User: The target is a PilZ domain-containing protein from Sphingomonas.

Target sequence: MDGFSGDAKGAPNSSPSDQRAHERNPALLMAMLQLEDDDEGPQQVRIRNLSERGLMAEPGYPVSVGTVAVLDLPGVGAVQGKVAWSAEGRIGIALDDSIDPAAVQAAGDS

Starting minibinder sequence: MSIKEVIKELKKLKKRAEKVEQKDFDPYKVIEILEKLLKQVGMANQLKWFKKNPESVLKEVYIFFIDNMIEILEDMQ

Co-folded model of the target and the binder:
Amino acid sequence: MDGFSGDAKGAPNSSPSDQRAHERNPALLMAMLQLEDDDEGPQQVRIRNLSERGLMAEPGYPVSVGTVAVLDLPGVGAVQGKVAWSAEGRIGIALDDSIDPAAVQAAGDS
Amino acid sequence: MSIKEVIKELKKLKKRAEKVEQKDFDPYKVIEILEKLLKQVGMANQLKWFKKNPESVLKEVYIFFIDNMIEILEDMQ
Repeated sequence: MDGFSGDAKGAPNSSPSDQRAHERNPALLMAMLQLEDDDEGPQQVRIRNLSERGLMAEPGYPVSVGTVAVLDLPGVGAVQGKVAWSAEGRIGIALDDSIDPAAVQAAGDS
Repeated sequence: MSIKEVIKELKKLKKRAEKVEQKDFDPYKVIEILEKLLKQVGMANQLKWFKKNPESVLKEVYIFFIDNMIEILEDMQ
């Protein structure tokens, strides 16, 4: 109910139901990205943001909205989704199935 | 509106959306607010996918999108 993750004190609010599901990724999280209908083949990209149903990747070039994307995420393996937006060399991917972002973060730390 | 003010309003929208249960979530209202805010920074075009079938998109995807827009805008400052 409030932005309790990590800042509130005396927070009577119960644990947010999936608060760990959404974290900004300030560190080096890399994943292999394959875009359907792209002759580039799999490429390693930075993952800048991650949640249970979405991720923001940085291929460095625009990708058409609706493109099917497969990523090989550390800790969870292959995931699939569709590009929902593309701006500033970044793309947002809406995932087909839920993932555990904490598992990805733990594996990405090596 | 300045980029800082847009970021502030996006953060408010995110918090409001997080409080609403999925069954009570109104994607049309959220898109309306997002369009007004993102237009101020030239990013309203990023709503195209969401506007095609707003009801098919889960609340948490809208919240994730809002957070992504905040991150992009913060990096522009």

Model: All structures and binding outcomes here are computed predictions, not measurements.

User: In the first trial, does L58→S leave the target more firmly bound than the starting binder does?

Model: No, predicted binding is less firm. Both leucine and serine at this binder loop position only graze target R53. Elsewhere, binder N68 loses its hydrogen bond to target N49, so the cost may be indirect. The starting design remains the baseline.

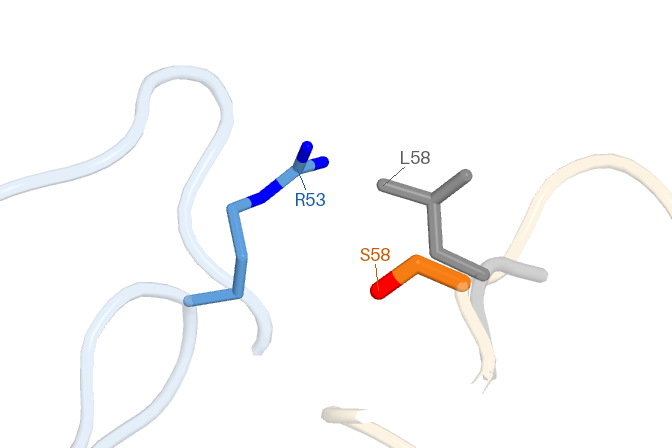
L58→S near target R53, with the old side chain gray, the new one orange and target residues blue. Here and below, any dashes link polar atoms that lie close in one sampled model; the description keeps to bonds found in a majority of the models.

User: Do K15→R, L58→I and F64→R together improve complementarity with the target?

Model: No, modelled binding worsens sharply, and the binder has no reliable placement. Its K15 has no lasting target contact and L58 hardly any, but F64, on helix 4, rests against target H22, N49, L50, S51, G54 and L55. Putting a charge there is the likeliest culprit, though this trial cannot separate the mutations.

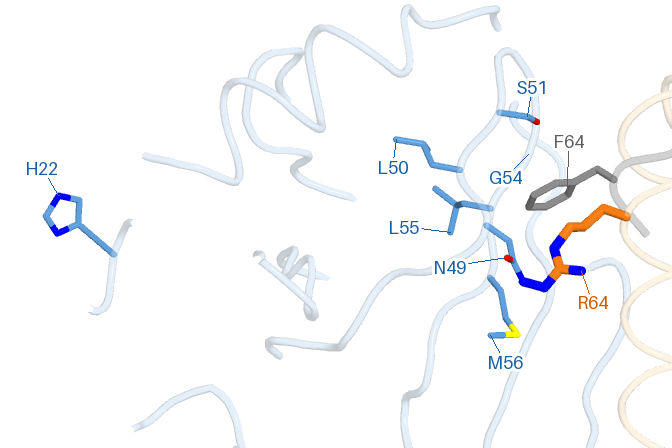
F64→R with target H22, N49, L50, S51 and G54 through M56.

User: Would E60→Q, D67→E and D75→S count as affinity maturation?

Model: No, they severely erode predicted affinity and leave the binding position uncertain. In the baseline, these helix 4 residues meet the target at R53 (E60), through hydrogen bonds to H22 and N49 (D67), and through salt bridges to R48 and R90 (D75). Serine cannot form salt bridges, which may contribute.

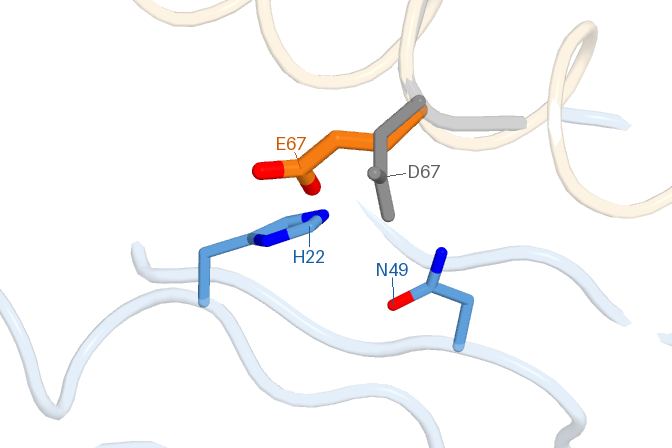
D67→E laid onto the baseline pose, with target H22 and N49.

User: Does E60→D alone help binding, or is it a liability?

Model: It is a major predicted liability. Glutamate lies against target R53, near the similarly charged E52, while the shorter aspartate scarcely reaches R53. Binder F64 also loses target L50 and S51, and binder D67 its hydrogen bond to target N49, suggesting that the disturbance spreads along the helix.

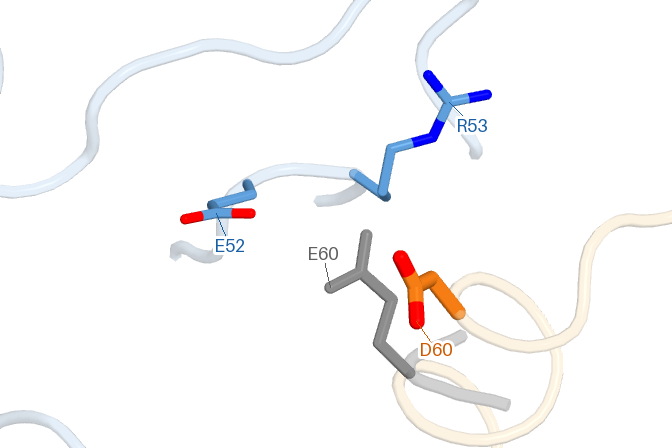
E60→D with target E52 and R53.

User: Is the target held more firmly with L58→K, D67→N and E74→D?

Model: No, the prediction is far weaker, with no dependable binding arrangement. Asparagine removes the charge from D67, which bonds to target H22 and N49. Shortening E74 could strain its salt bridge to target R24, and lysine brings a positive charge near target R53. Any of these could matter.

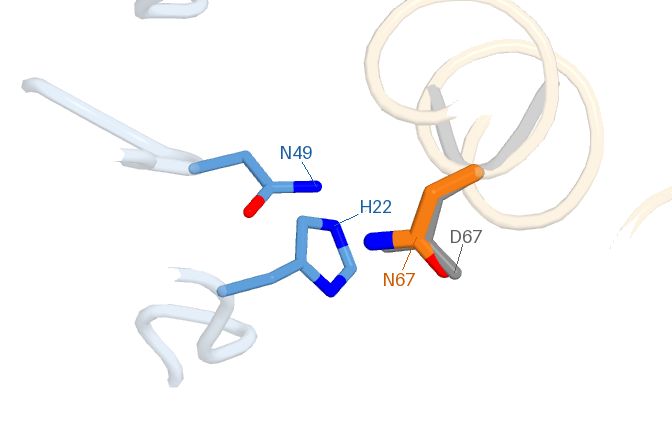
D67→N laid onto the baseline pose, with target H22 and N49.

User: Do V6→I, A44→K and N68→D make for a better fit?

Model: No, computed binding worsens. Binder positions 6 and 44 have no stable target contact before or after. Like asparagine, D68 bonds to target N49 and touches M56 and W85, and it adds a hydrogen bond to W85. However, binder Q46 loses target A87, and binder F64 trades target L50 and S51 for G92. The new bond may not repay the cost of a charge against nonpolar side chains.

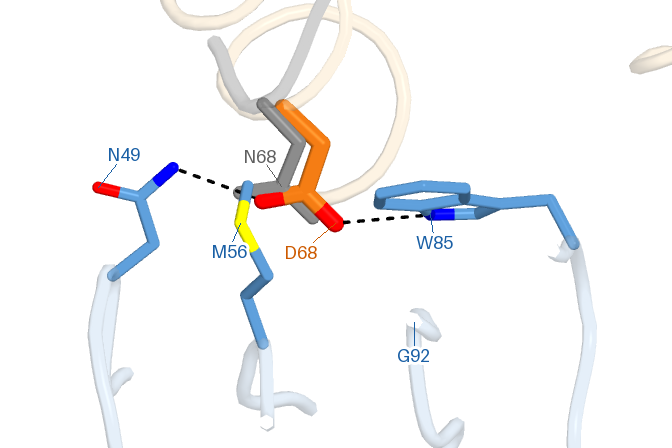
N68→D with target N49, M56, W85 and G92.

User: Would L58→S, E60→D and E71→M mature affinity?

Model: Yes, predicted affinity rises, and this becomes the baseline. Binder S58 and D60 leave target R53, with D60 still near target E52. On helix 4, E71 had salt bridges to target R48 and R90, a hydrogen bond to N49 and contact with R24 and M56. Methionine simply lies against N49 and M56, perhaps suiting that surface because it needs no water stripped from a charge. The other mutations each fared worse alone, which points toward E71→M, but it is not isolated and the combination may matter.

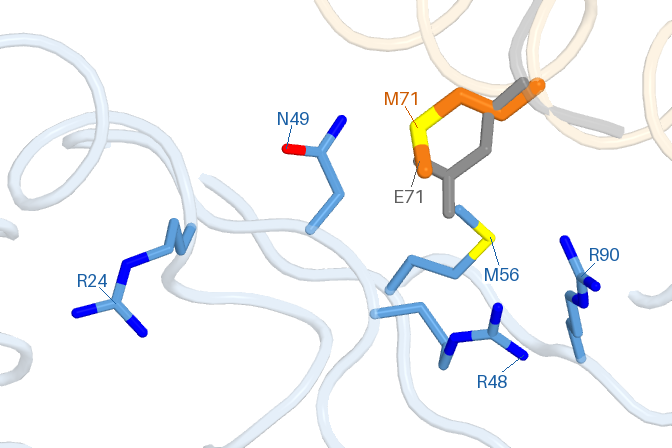
E71→M with target R24, R48, N49, M56 and R90.

User: On that baseline, is N68→D by itself an asset or a liability?

Model: It is a serious liability in the prediction, and no convincing complex emerges. Binder N68 hydrogen-bonds to target N49 while nestling against M56 and W85. Aspartate is nearly the same shape, so this site probably prefers a neutral amide to a charge, consistent with the earlier N68→D trial.

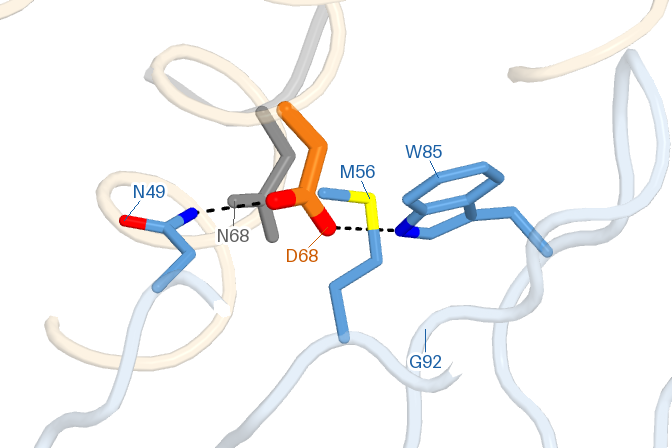
N68→D with target N49, M56, W85 and G92.

User: Do W49→T, F64→Q and D75→W give a firmer hold than the baseline?

Model: No, the expected hold is much weaker, and the binder's position is unresolved. Its W49, on helix 3, covers target V65, A84 and A94, a nonpolar patch that threonine would struggle to fill. The F64 ring and the D75 salt bridge to target R90 go too, so blame cannot be assigned.

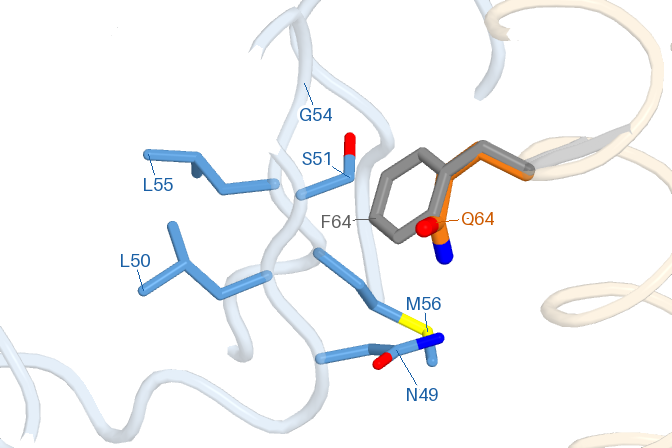
F64→Q laid onto the baseline pose, with target N49, L50, S51 and G54 through M56.

User: Does F64→T improve complementarity?

Model: No, predicted binding worsens greatly. Phenylalanine spans target N49, L50, S51, G54 and L55, whereas threonine only touches G54 and hydrogen-bonds to S51. The binder shifts, its D60 bonding to target S51 and the R53 backbone while its I72 loses target M56. New hydrogen bonds apparently cannot replace the ring's broad contact.

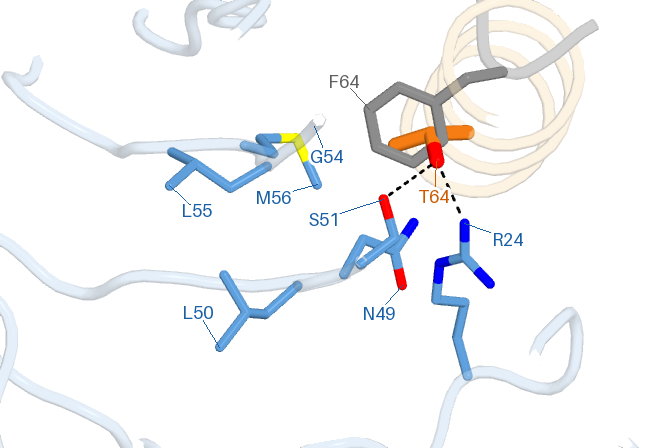
F64→T with target R24, N49, L50, S51 and G54 through M56.

User: Is Q46→F an affinity-maturing mutation?

Model: No, modelled affinity drops steeply. From helix 3, glutamine touches target W85 and A87 and hydrogen-bonds to the S86 backbone. Phenylalanine keeps the first contacts and reaches E88, but cannot make that bond. The binder moves and gains some contacts, while its W49 loses target A84 and A94 and its F64 loses target N49. The backbone bond may help align the helices.

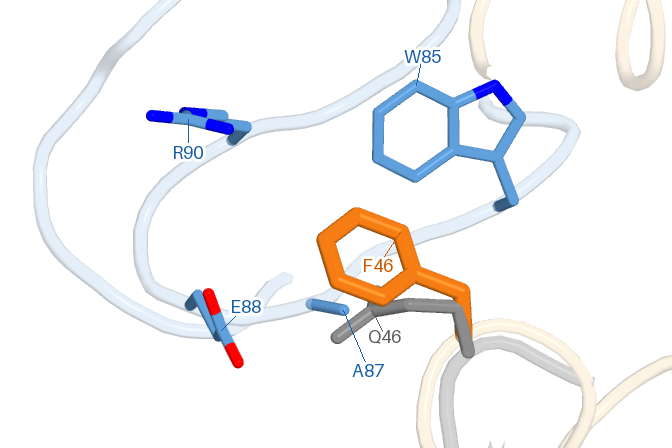
Q46→F with target W85, A87, E88 and R90, the old binder laid onto the new pose.

User: Do N68→A, I72→F and D75→S help or hinder?

Model: They are predicted to hinder badly, leaving no trustworthy placement. Alanine cannot keep the hydrogen bond to target N49, nor serine the salt bridge to target R90. Phenylalanine may also crowd the spot where binder I72 meets target M56, W85 and E88. Their separate effects are unknown.

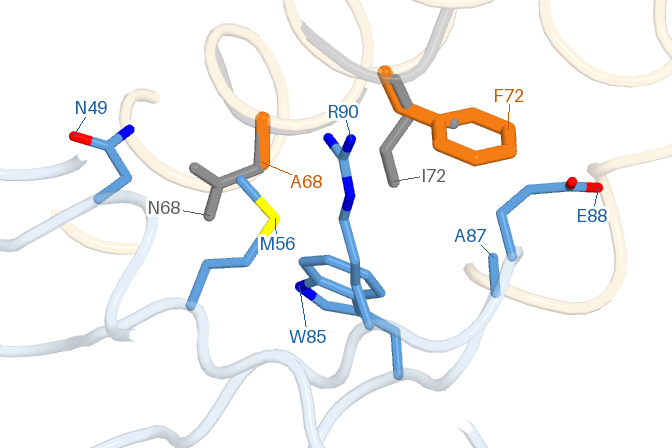
I72→F and N68→A laid onto the baseline pose, with target N49, M56, W85, A87, E88 and R90.

User: Does D75→Y tighten the grip on the target?

Model: No, the computed grip is far looser, with no clear docking position. A bulky, neutral ring replaces the aspartate that pairs with target R90. With nothing else mutated, this suggests that a small acid matters here.

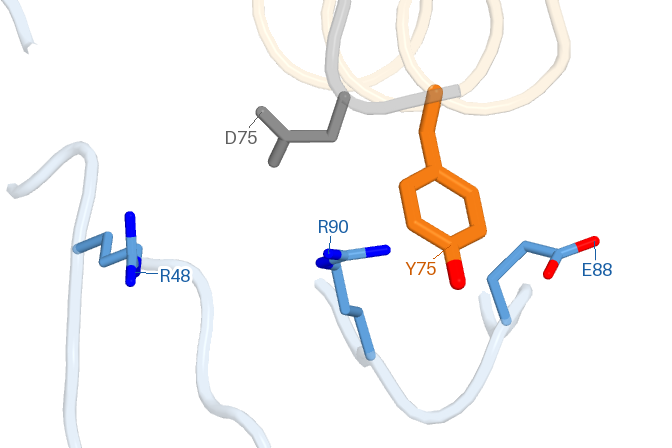
D75→Y with target R48, E88 and R90.

User: Does D67→E alone improve the fit?

Model: Yes, predicted binding improves, and the mutation joins the baseline. Both acids hydrogen-bond to target N49, and the binder shifts position. Glutamate's longer reach might allow a more comfortable seat, but the contacts do not explain the gain. Its earlier poor showing came with other mutations and a different baseline.

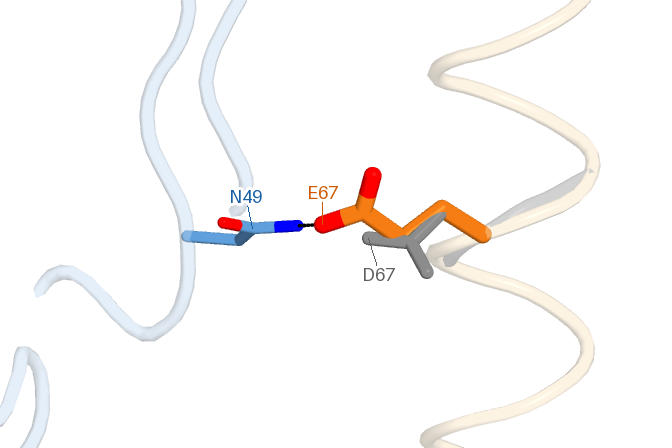
D67→E with target N49, the old binder laid onto the new pose.

User: Would E5→I, D75→E and M76→D raise affinity?

Model: No, expected affinity falls sharply. Binder position 5 has no persistent target contact either way, and E75 keeps the salt bridge to target R90 while adding R48. But where M76 leaned on target E88, aspartate sets like charges together. The binder shifts, its I72 trading target E88 for R90. Repulsion is a plausible, unisolated cause.

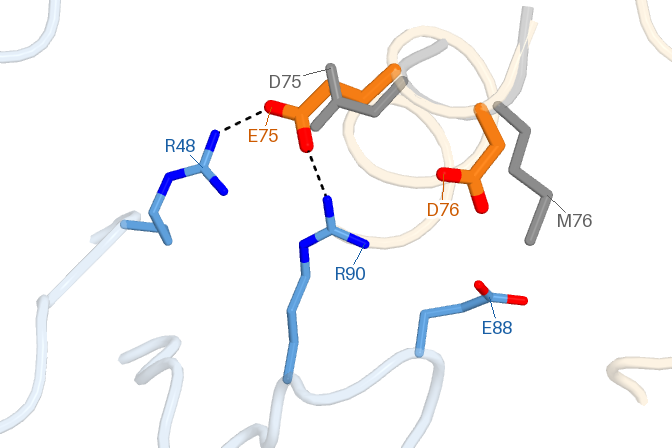
D75→E and M76→D with target R48, E88 and R90.

User: Are K8→M, F64→Y and M76→I a benefit or a liability?

Model: They are a large predicted liability, and the complex cannot be modelled reliably. Binder K8 has no regular target contact. Tyrosine adds a hydroxyl that may not fit the F64 site around target G54 and L55, and branched isoleucine may meet target E88 less well than methionine. Neither explanation is tested separately.

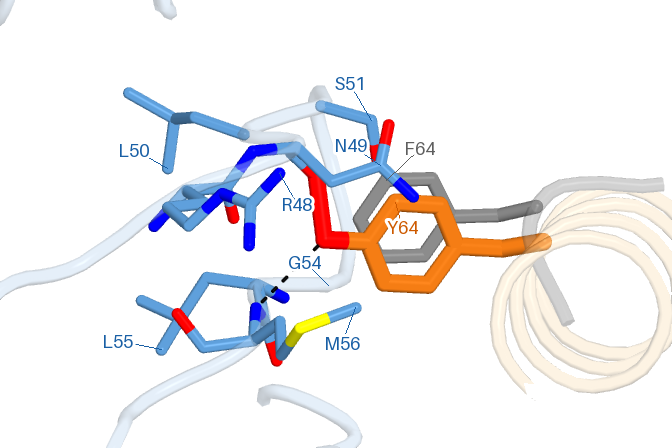
F64→Y with target R48 through S51 and G54 through M56.

User: Which design is best overall?

Model: The one carrying L58→S, E60→D, D67→E and E71→M. It is predicted to bind far better than the start, with a confidently modelled interface.

Final sequence: MSIKEVIKELKKLKKRAEKVEQKDFDPYKVIEILEKLLKQVGMANQLKWFKKNPESVSKDVYIFFIENMIMILEDMQ

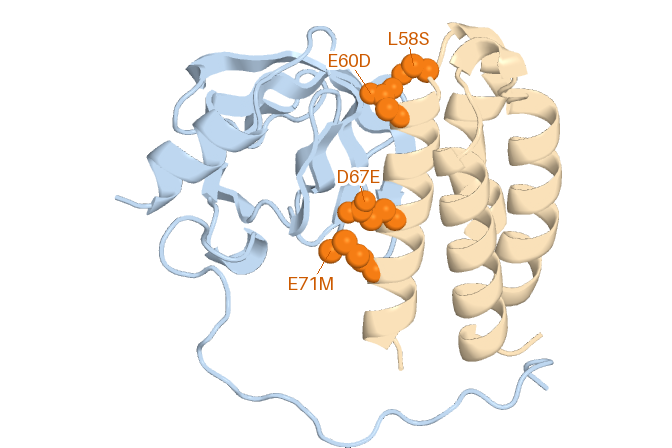
The final complex, with the target pale blue, the binder pale orange and mutated side chains as orange spheres.

User: What does this target want from a binder?

Model: The predictions favor helices 3 and 4 covering the target's strands with mostly nonpolar side chains. Binder F64 supplies a ring over target N49 to S51, G54 and L55, and binder W49 covers target V65, A84 and A94. Binder F65, M69 and I72 gather around target W85, while binder M71 meets target M56.

The favored polar contacts are specific: binder Q46 to the target S86 backbone, binder E67 and neutral N68 to target N49, and binder D75 to target R90.

The predictions argue against replacing F64, putting a charge at binder position 68, or placing aromatic rings at 46 or 75. Less certainly, they disfavor an acid at 76, beside target E88. Extra hydrogen bonds or salt bridges alone do not ensure better predicted binding.